The target was a Peptidase MA-like domain-containing protein from Bacillota.

Target sequence: MTSSNERPSFAHRFARSLLGKPEVSIPDTTIQSAKVLMKDLTAIPEADWWKYAFSREPMNGRFTDTQRRDMYEKAMICGHKKAEECLAAYGNISPEQLARIMGMDVRFPHMPQSRSRILFAEFKEPDTIYVYQDGIEKGEALFSEKGVYEVLPEPIDLAQILIAHELFHVCELKDPTLWTKTYTVELWKLGWFVNRSPVAVLSEIAAMAFASRLNGLSFSAYVLDAFLAFGYSPIAGSALYDEMMQAAGRKPSLPDWKS

Starting nanobody (VHH), numbered sequentially along the chain: QVQLVESGGGMVQPGGSLRLSCAASGFISEDSTDSWVRRAPGKGPEWVSTINYDSSRISYADSVKGRFTISRDNAKNTLYLQMNSLKPEDTALYYCARADTTPDGRFKFHWGQGTQVTVSS

All structures and outcomes here are model predictions, not experimental measurements.

## Step 1: p.Arg57Lys and p.Phe107Leu

In the binder's CDR2, Arg57 only grazed target Gly103, Met104, Asp105 and Asp127. In CDR3, Phe107 lay against target Met102, Lys174 and Asp175, with a backbone hydrogen bond to Asp175. With both mutations in place, predicted binding was stronger than for the starting design, and this variant became the baseline.

Lys57 formed a salt bridge with target Asp127. Leu107 kept the hydrogen bond and exchanged its contact with target Met102 for one with Cys171. The new charge pair may have helped, as may the fit of a smaller hydrophobic side chain, but neither mutation was tried alone.

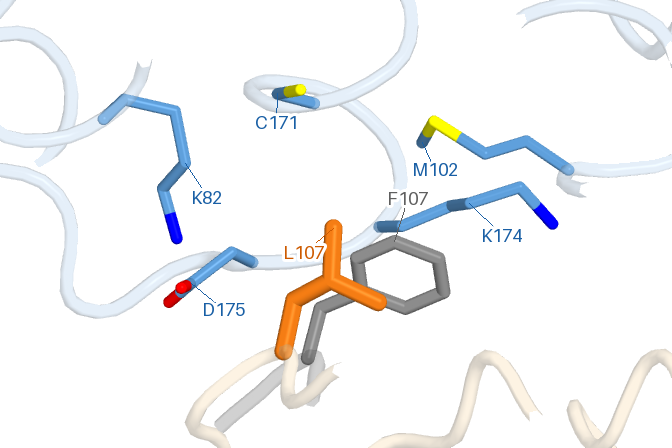
p.Phe107Leu, with the old side chain in gray, the new one in orange, and target residues including Met102, Cys171, Lys174 and Asp175 in blue. Only one of the repeated predictions is pictured each time, with dashes for its possible hydrogen bonds; a bond that most other predictions lack is treated as absent in the text.

## Step 2: p.Lys57Trp

The binder's Lys57 held the salt bridge to target Asp127. After p.Lys57Trp, the binder showed a large loss in predicted affinity relative to the baseline. No reliable bound structure emerged. Tryptophan cannot pair with aspartate as lysine does, and its bulk may also have been hard to accommodate.

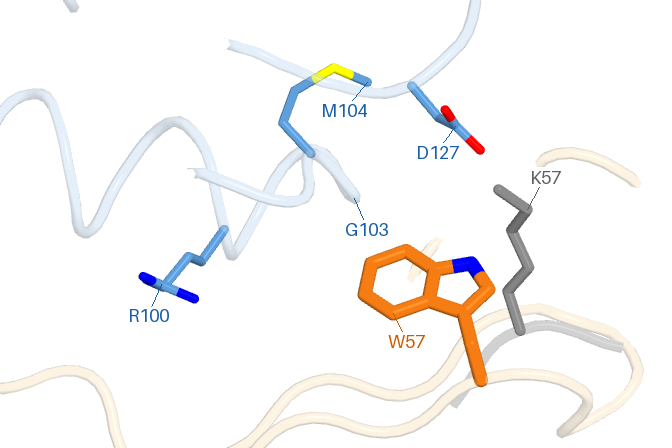
p.Lys57Trp beside target Arg100, Gly103, Met104 and Asp127.

## Step 3: p.Thr102Asp

Thr102, in the binder's CDR3, made no consistent contact with the target. Introduced into this binder, p.Thr102Asp was a predicted improvement for binding and was carried forward. The aspartate found no lasting partner on the target either, so the contacts did not explain the gain.

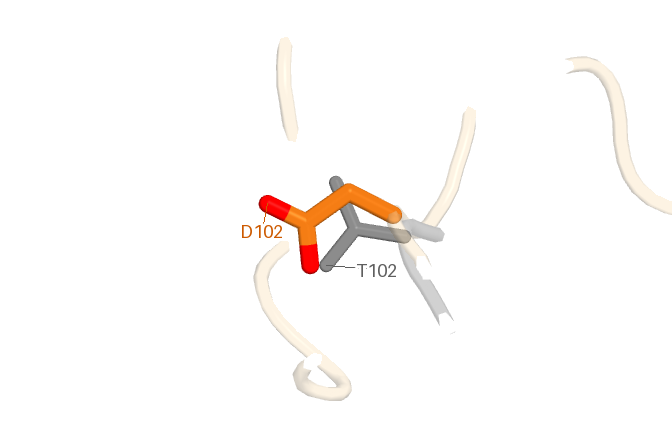
p.Thr102Asp, with no target residue close enough to draw.

## Step 4: p.Ser35Arg and p.Lys57Thr

The binder's Ser35, in CDR1, rested against target Ile101, while Lys57 paired with target Asp127. With these mutations in place, modelled binding was far weaker than for the baseline, and the binder could not be placed with confidence. Arginine may have crowded the space beside Ile101, and threonine could not keep the salt bridge. Either could have been responsible.

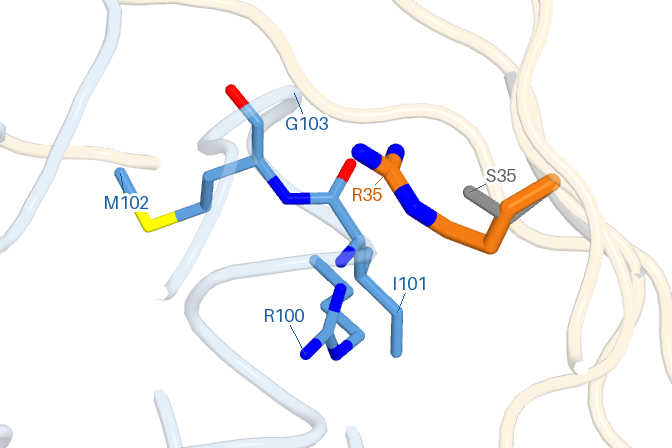
p.Ser35Arg laid onto the earlier design's pose, near target Arg100, Ile101, Met102 and Gly103.

## Step 5: p.Thr33Gln and p.Phe109Trp

Thr33 in CDR1 touched target Met102, and Phe109 in CDR3 sat among target Cys86, Ala89, Tyr90 and Met102. After both mutations, computed affinity fell far below the baseline, and the binding arrangement was uncertain. Both replacements were larger, so overcrowding around Met102 was a plausible cause.

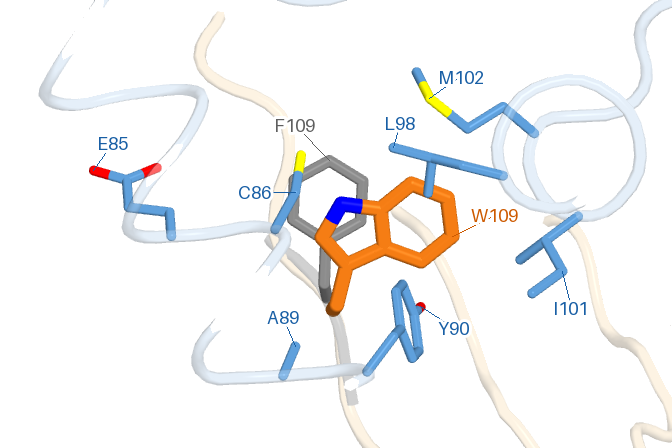
p.Phe109Trp overlaid on the earlier pose, with target residues including Cys86, Ala89, Tyr90 and Met102.

## Step 6: p.Thr33Ala

Here the binder's Thr33, which leaned on target Met102, was changed alone. The alanine was a major setback for predicted binding relative to the baseline. Ala33 still touched Met102, so no lost partner accounted for the drop. Threonine's branched shape or hydroxyl may have supported the local fit in a way that a lone methyl group could not.

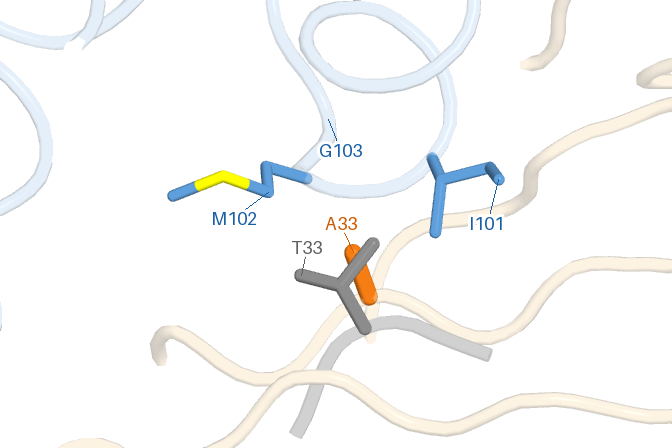
p.Thr33Ala next to target Ile101, Met102 and Gly103.

## Step 7: p.Gly105Glu and p.Leu107Met

The binder's Gly105 skimmed the target stretch from Lys174 to Thr177. Leu107 contacted target Cys171, Lys174 and Asp175, with its backbone hydrogen bond to Asp175. With both replaced, binding was predicted to be much weaker than for the baseline.

The model offered no dependable complex. Glutamate could have restricted the loop or been repelled by Asp175, and flexible methionine may have fitted less well than branched leucine.

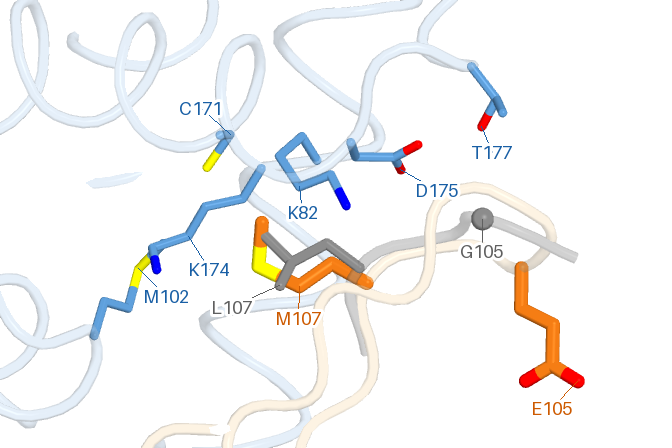
p.Gly105Glu and p.Leu107Met near target Cys171, Lys174, Asp175 and Thr177.

## Step 8: p.Ala99Thr and p.Asp104Glu

In CDR3, Ala99 contacted target Met102, and Asp104 just reached target Thr177. After these mutations, the binder showed a gain in predicted affinity over the baseline, and both were kept.

Thr99 and Glu104 had the same partners as before, but contacts shifted elsewhere. Binder Ser35 gained a hydrogen bond to the backbone of target Ile101, and binder Phe109 reached target Lys82. Meanwhile, binder Thr101 lost its hydrogen bond to the backbone of target Lys174. The interface may have settled into a better fit, though neither mutation could be credited separately.

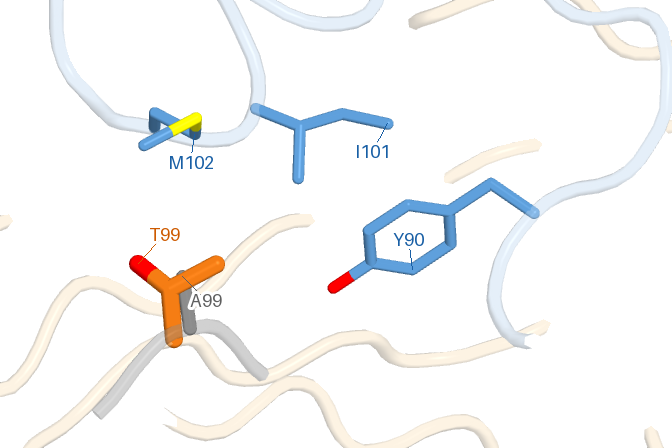
p.Ala99Thr with target Tyr90, Ile101 and Met102.

## Step 9: p.Lys57Tyr and p.Glu104Leu

In the new baseline, Lys57 both paired with target Asp127 and hydrogen-bonded to the backbone of target Gly103. Binder Glu104 brushed target Thr177. Introduced together, the mutations were a setback for predicted binding.

Tyr57 lay against Gly103 without either polar interaction, while Leu104 remained marginal at Thr177. That made the loss of lysine the likelier cause.

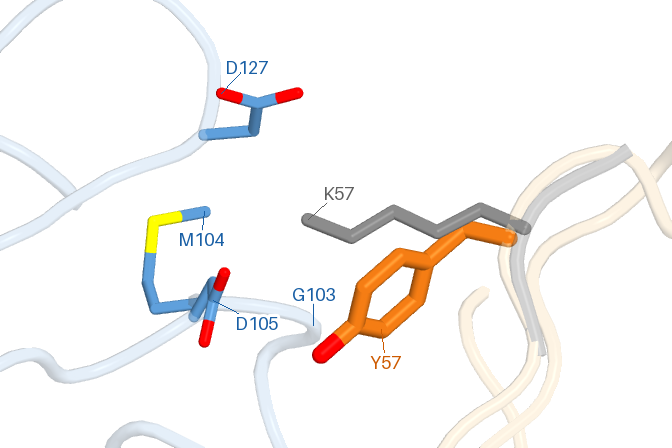
p.Lys57Tyr beside target Gly103, Met104, Asp105 and Asp127.

## Step 10: p.Leu107Lys

The binder's Leu107 nestled against target Cys171, Lys174 and Asp175. With lysine in its place, computed binding was far weaker than for the baseline, and no trustworthy pose was found. Although Asp175 might have looked like a salt-bridge partner, the site probably favored nonpolar packing. Shielding a charge from water is costly, and target Lys174 could have repelled it.

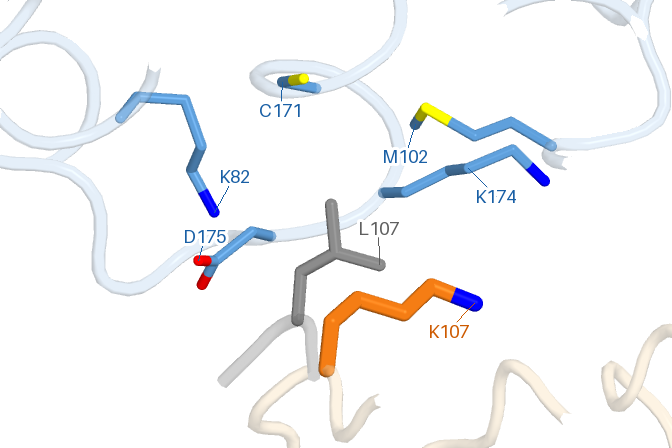
p.Leu107Lys among target Lys82, Met102, Cys171, Lys174 and Asp175.

## Step 11: p.Thr50Glu and p.Gly105Asn

Thr50 in CDR2 hydrogen-bonded to the backbone of target Arg100, and binder Gly105 lightly touched target Lys174 through Thr177. After these mutations, the binder showed a steep loss in expected affinity relative to the baseline.

Its position on the target was unresolved. Glutamate is longer than threonine and lacks its hydroxyl donor, so it may have suited the target backbone poorly. Asparagine could also have disturbed CDR3.

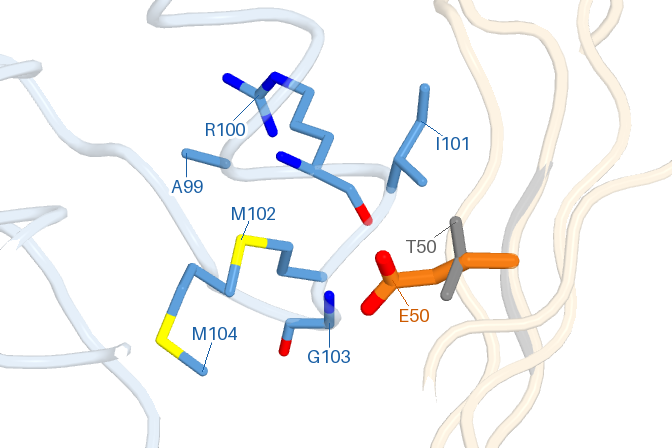
p.Thr50Glu superimposed on the earlier pose, alongside target Ala99 through Met104.

## Step 12: p.Phe109Val and p.His110Glu

The binder's Phe109 now spanned target Lys82, Glu85, Cys86, Ala89, Tyr90 and Met102, while neighboring His110 had only glancing contact with Tyr90. This pair of mutations was a severe predicted setback against the baseline, leaving no reliable contacts to inspect. Valine was probably too small to cover the helical surface beneath the ring, although the added negative charge may have contributed.

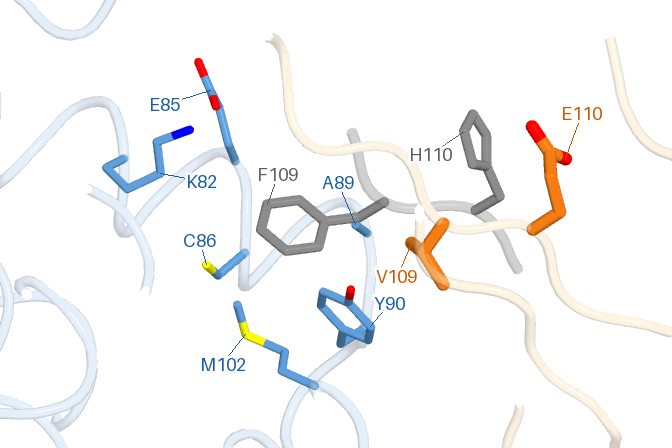
p.Phe109Val and p.His110Glu with target Lys82, Glu85, Cys86, Ala89, Tyr90 and Met102.

## Step 13: p.Thr33Ser and p.Thr99Phe

Both binder threonines rested on target Met102. With serine and phenylalanine in place, predicted binding was far weaker than for the baseline.

Ser33 hydrogen-bonded to the backbone of target Ile101, and Phe99 contacted target Met102 and Lys174. However, binder Ser35 and Lys57 lost their hydrogen bonds to the target backbone, and framework Trp47 lost contact with Ile101. The bulky ring may have shifted the binder, making local contacts at the expense of established ones.

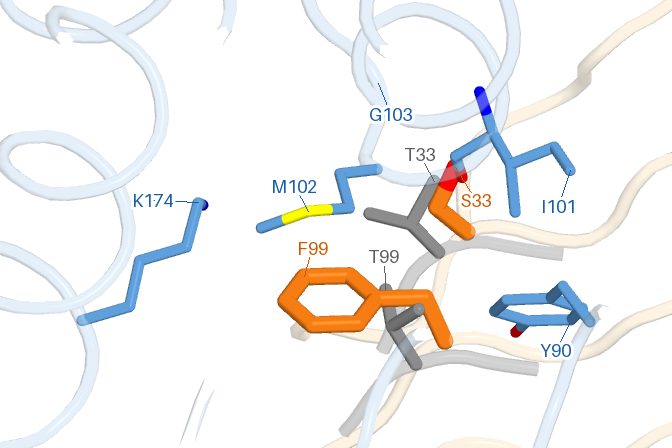
p.Thr33Ser and p.Thr99Phe near target Tyr90, Ile101, Met102, Gly103 and Lys174.

## Step 14: p.Ser35Val and p.Arg106Gln

The binder's Ser35 touched target Ile101 and hydrogen-bonded to its backbone, while Arg106 in CDR3 lay against target Thr177. After both mutations, modelled affinity dropped sharply from the baseline, with no convincing bound arrangement. Valine removed the hydroxyl and added bulk in what seemed a tight spot, but an effect of losing the arginine could not be excluded.

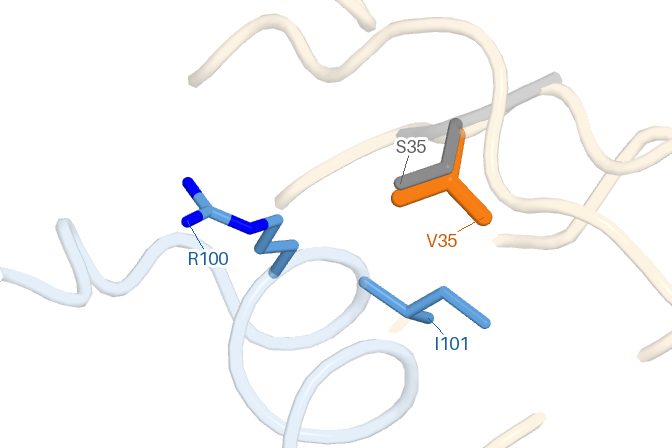
p.Ser35Val placed on the earlier pose, beside target Arg100 and Ile101.

## Step 15: p.Thr33Ser and p.Thr50Val

Binder Thr33 contacted target Met102, and binder Thr50 hydrogen-bonded to the backbone of target Arg100. Introduced into the baseline, these mutations were a setback for computed binding.

Ser33 made a hydrogen bond to the Met102 backbone, while Val50 touched target Gly103 and no longer bonded to Arg100. Serine keeps threonine's hydroxyl and valine keeps its shape, so the result suggested that at least one position needed the feature it had lost.

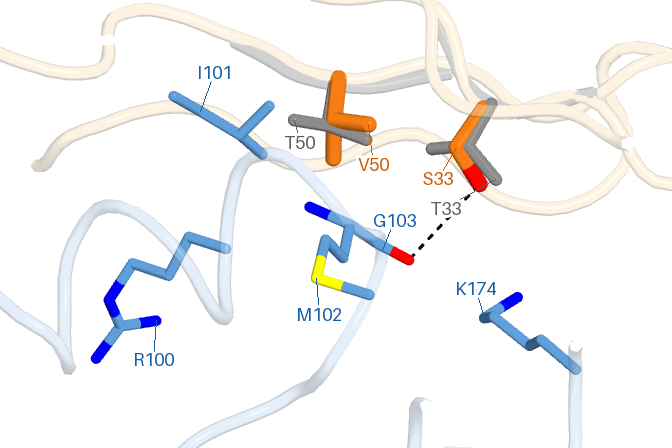
p.Thr33Ser and p.Thr50Val with target Arg100 through Gly103 and Lys174.

## Step 16: p.Arg98Thr and p.Gly105Pro

In CDR3, Arg98 grazed target Tyr90, and Gly105 sat at the edge of target Lys174 through Thr177. With both mutations in place, expected binding was much weaker than for the baseline, and the complex could not be modelled reliably. Such light contacts explained little. Proline may have ruled out a loop shape available to glycine, or Arg98 may have supported the loop.

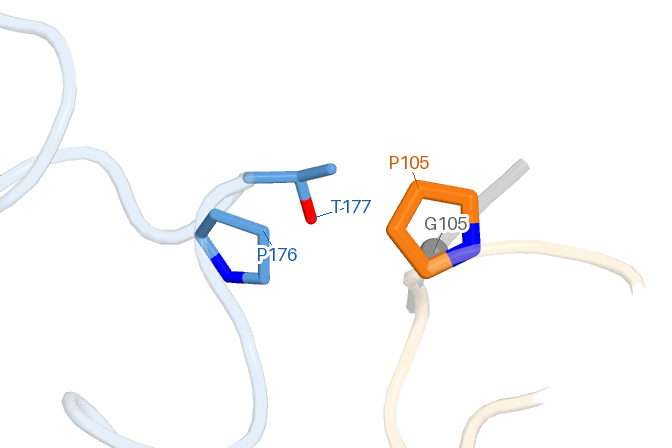
p.Gly105Pro near target Pro176 and Thr177.

## Step 17: p.Ser35Tyr

The binder's Ser35 sat against target Ile101, hydrogen-bonded to its backbone. After p.Ser35Tyr, the binder showed a large loss in predicted affinity relative to the baseline and had no well-defined pose. Tyrosine also carries a hydroxyl, but at the far end of a ring that probably did not fit. A need for a small residue here was consistent with the arginine and valine variants too.

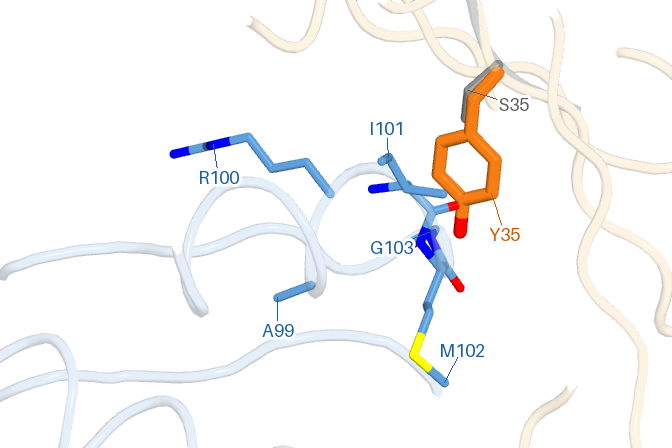
p.Ser35Tyr laid onto the earlier pose, alongside target Ala99 through Gly103.

## The resulting design

The best design came from step 8 and carried p.Arg57Lys, p.Ala99Thr, p.Thr102Asp, p.Asp104Glu and p.Phe107Leu. Its predicted binding was far better than that of the starting design, and its interface was modelled with confidence.

Final sequence: QVQLVESGGGMVQPGGSLRLSCAASGFISEDSTDSWVRRAPGKGPEWVSTINYDSSKISYADSVKGRFTISRDNAKNTLYLQMNSLKPEDTALYYCARTDTDPEGRLKFHWGQGTQVTVSS

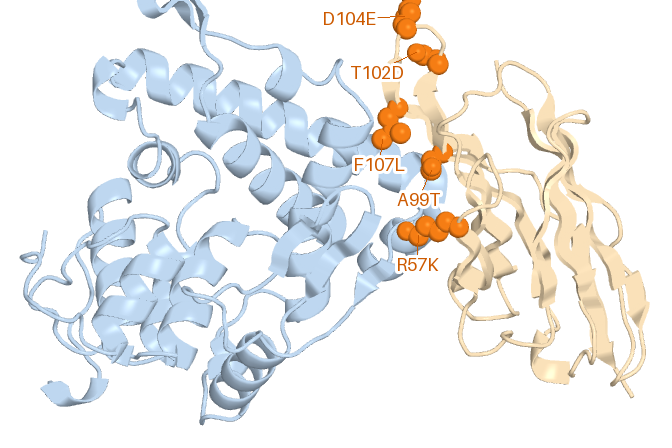
The whole final complex, with the target in pale blue, the binder in pale orange and side chains that differ from the start as orange spheres.

## What the predictions favored

Along target Arg100 to Met102, the predictions favored small hydroxyl-bearing binder residues: Ser35 and Thr50 for hydrogen bonds to the backbone, and Thr33 and Thr99 for packing against Met102. At binder position 57 they favored lysine, which reached both target Asp127 and the Gly103 backbone.

Hydrophobic binder residues carried much of the remaining interface. Phe109 covered the target helix around Cys86 and Tyr90, and Leu107 fitted beside target Cys171, Lys174 and Asp175. Binder Val37 and Trp47 met target Ile101, Pro45 met target Ile93, and Ala97 and Trp111 met target Tyr90, though these positions were never varied.

Single mutations in the binder argued against alanine at 33, large aromatics at 35 or 57, and a positive charge at 107. Paired mutations argued, less directly, against replacing Thr50 or Gly105, resizing Phe109, or putting a bulky ring at 99.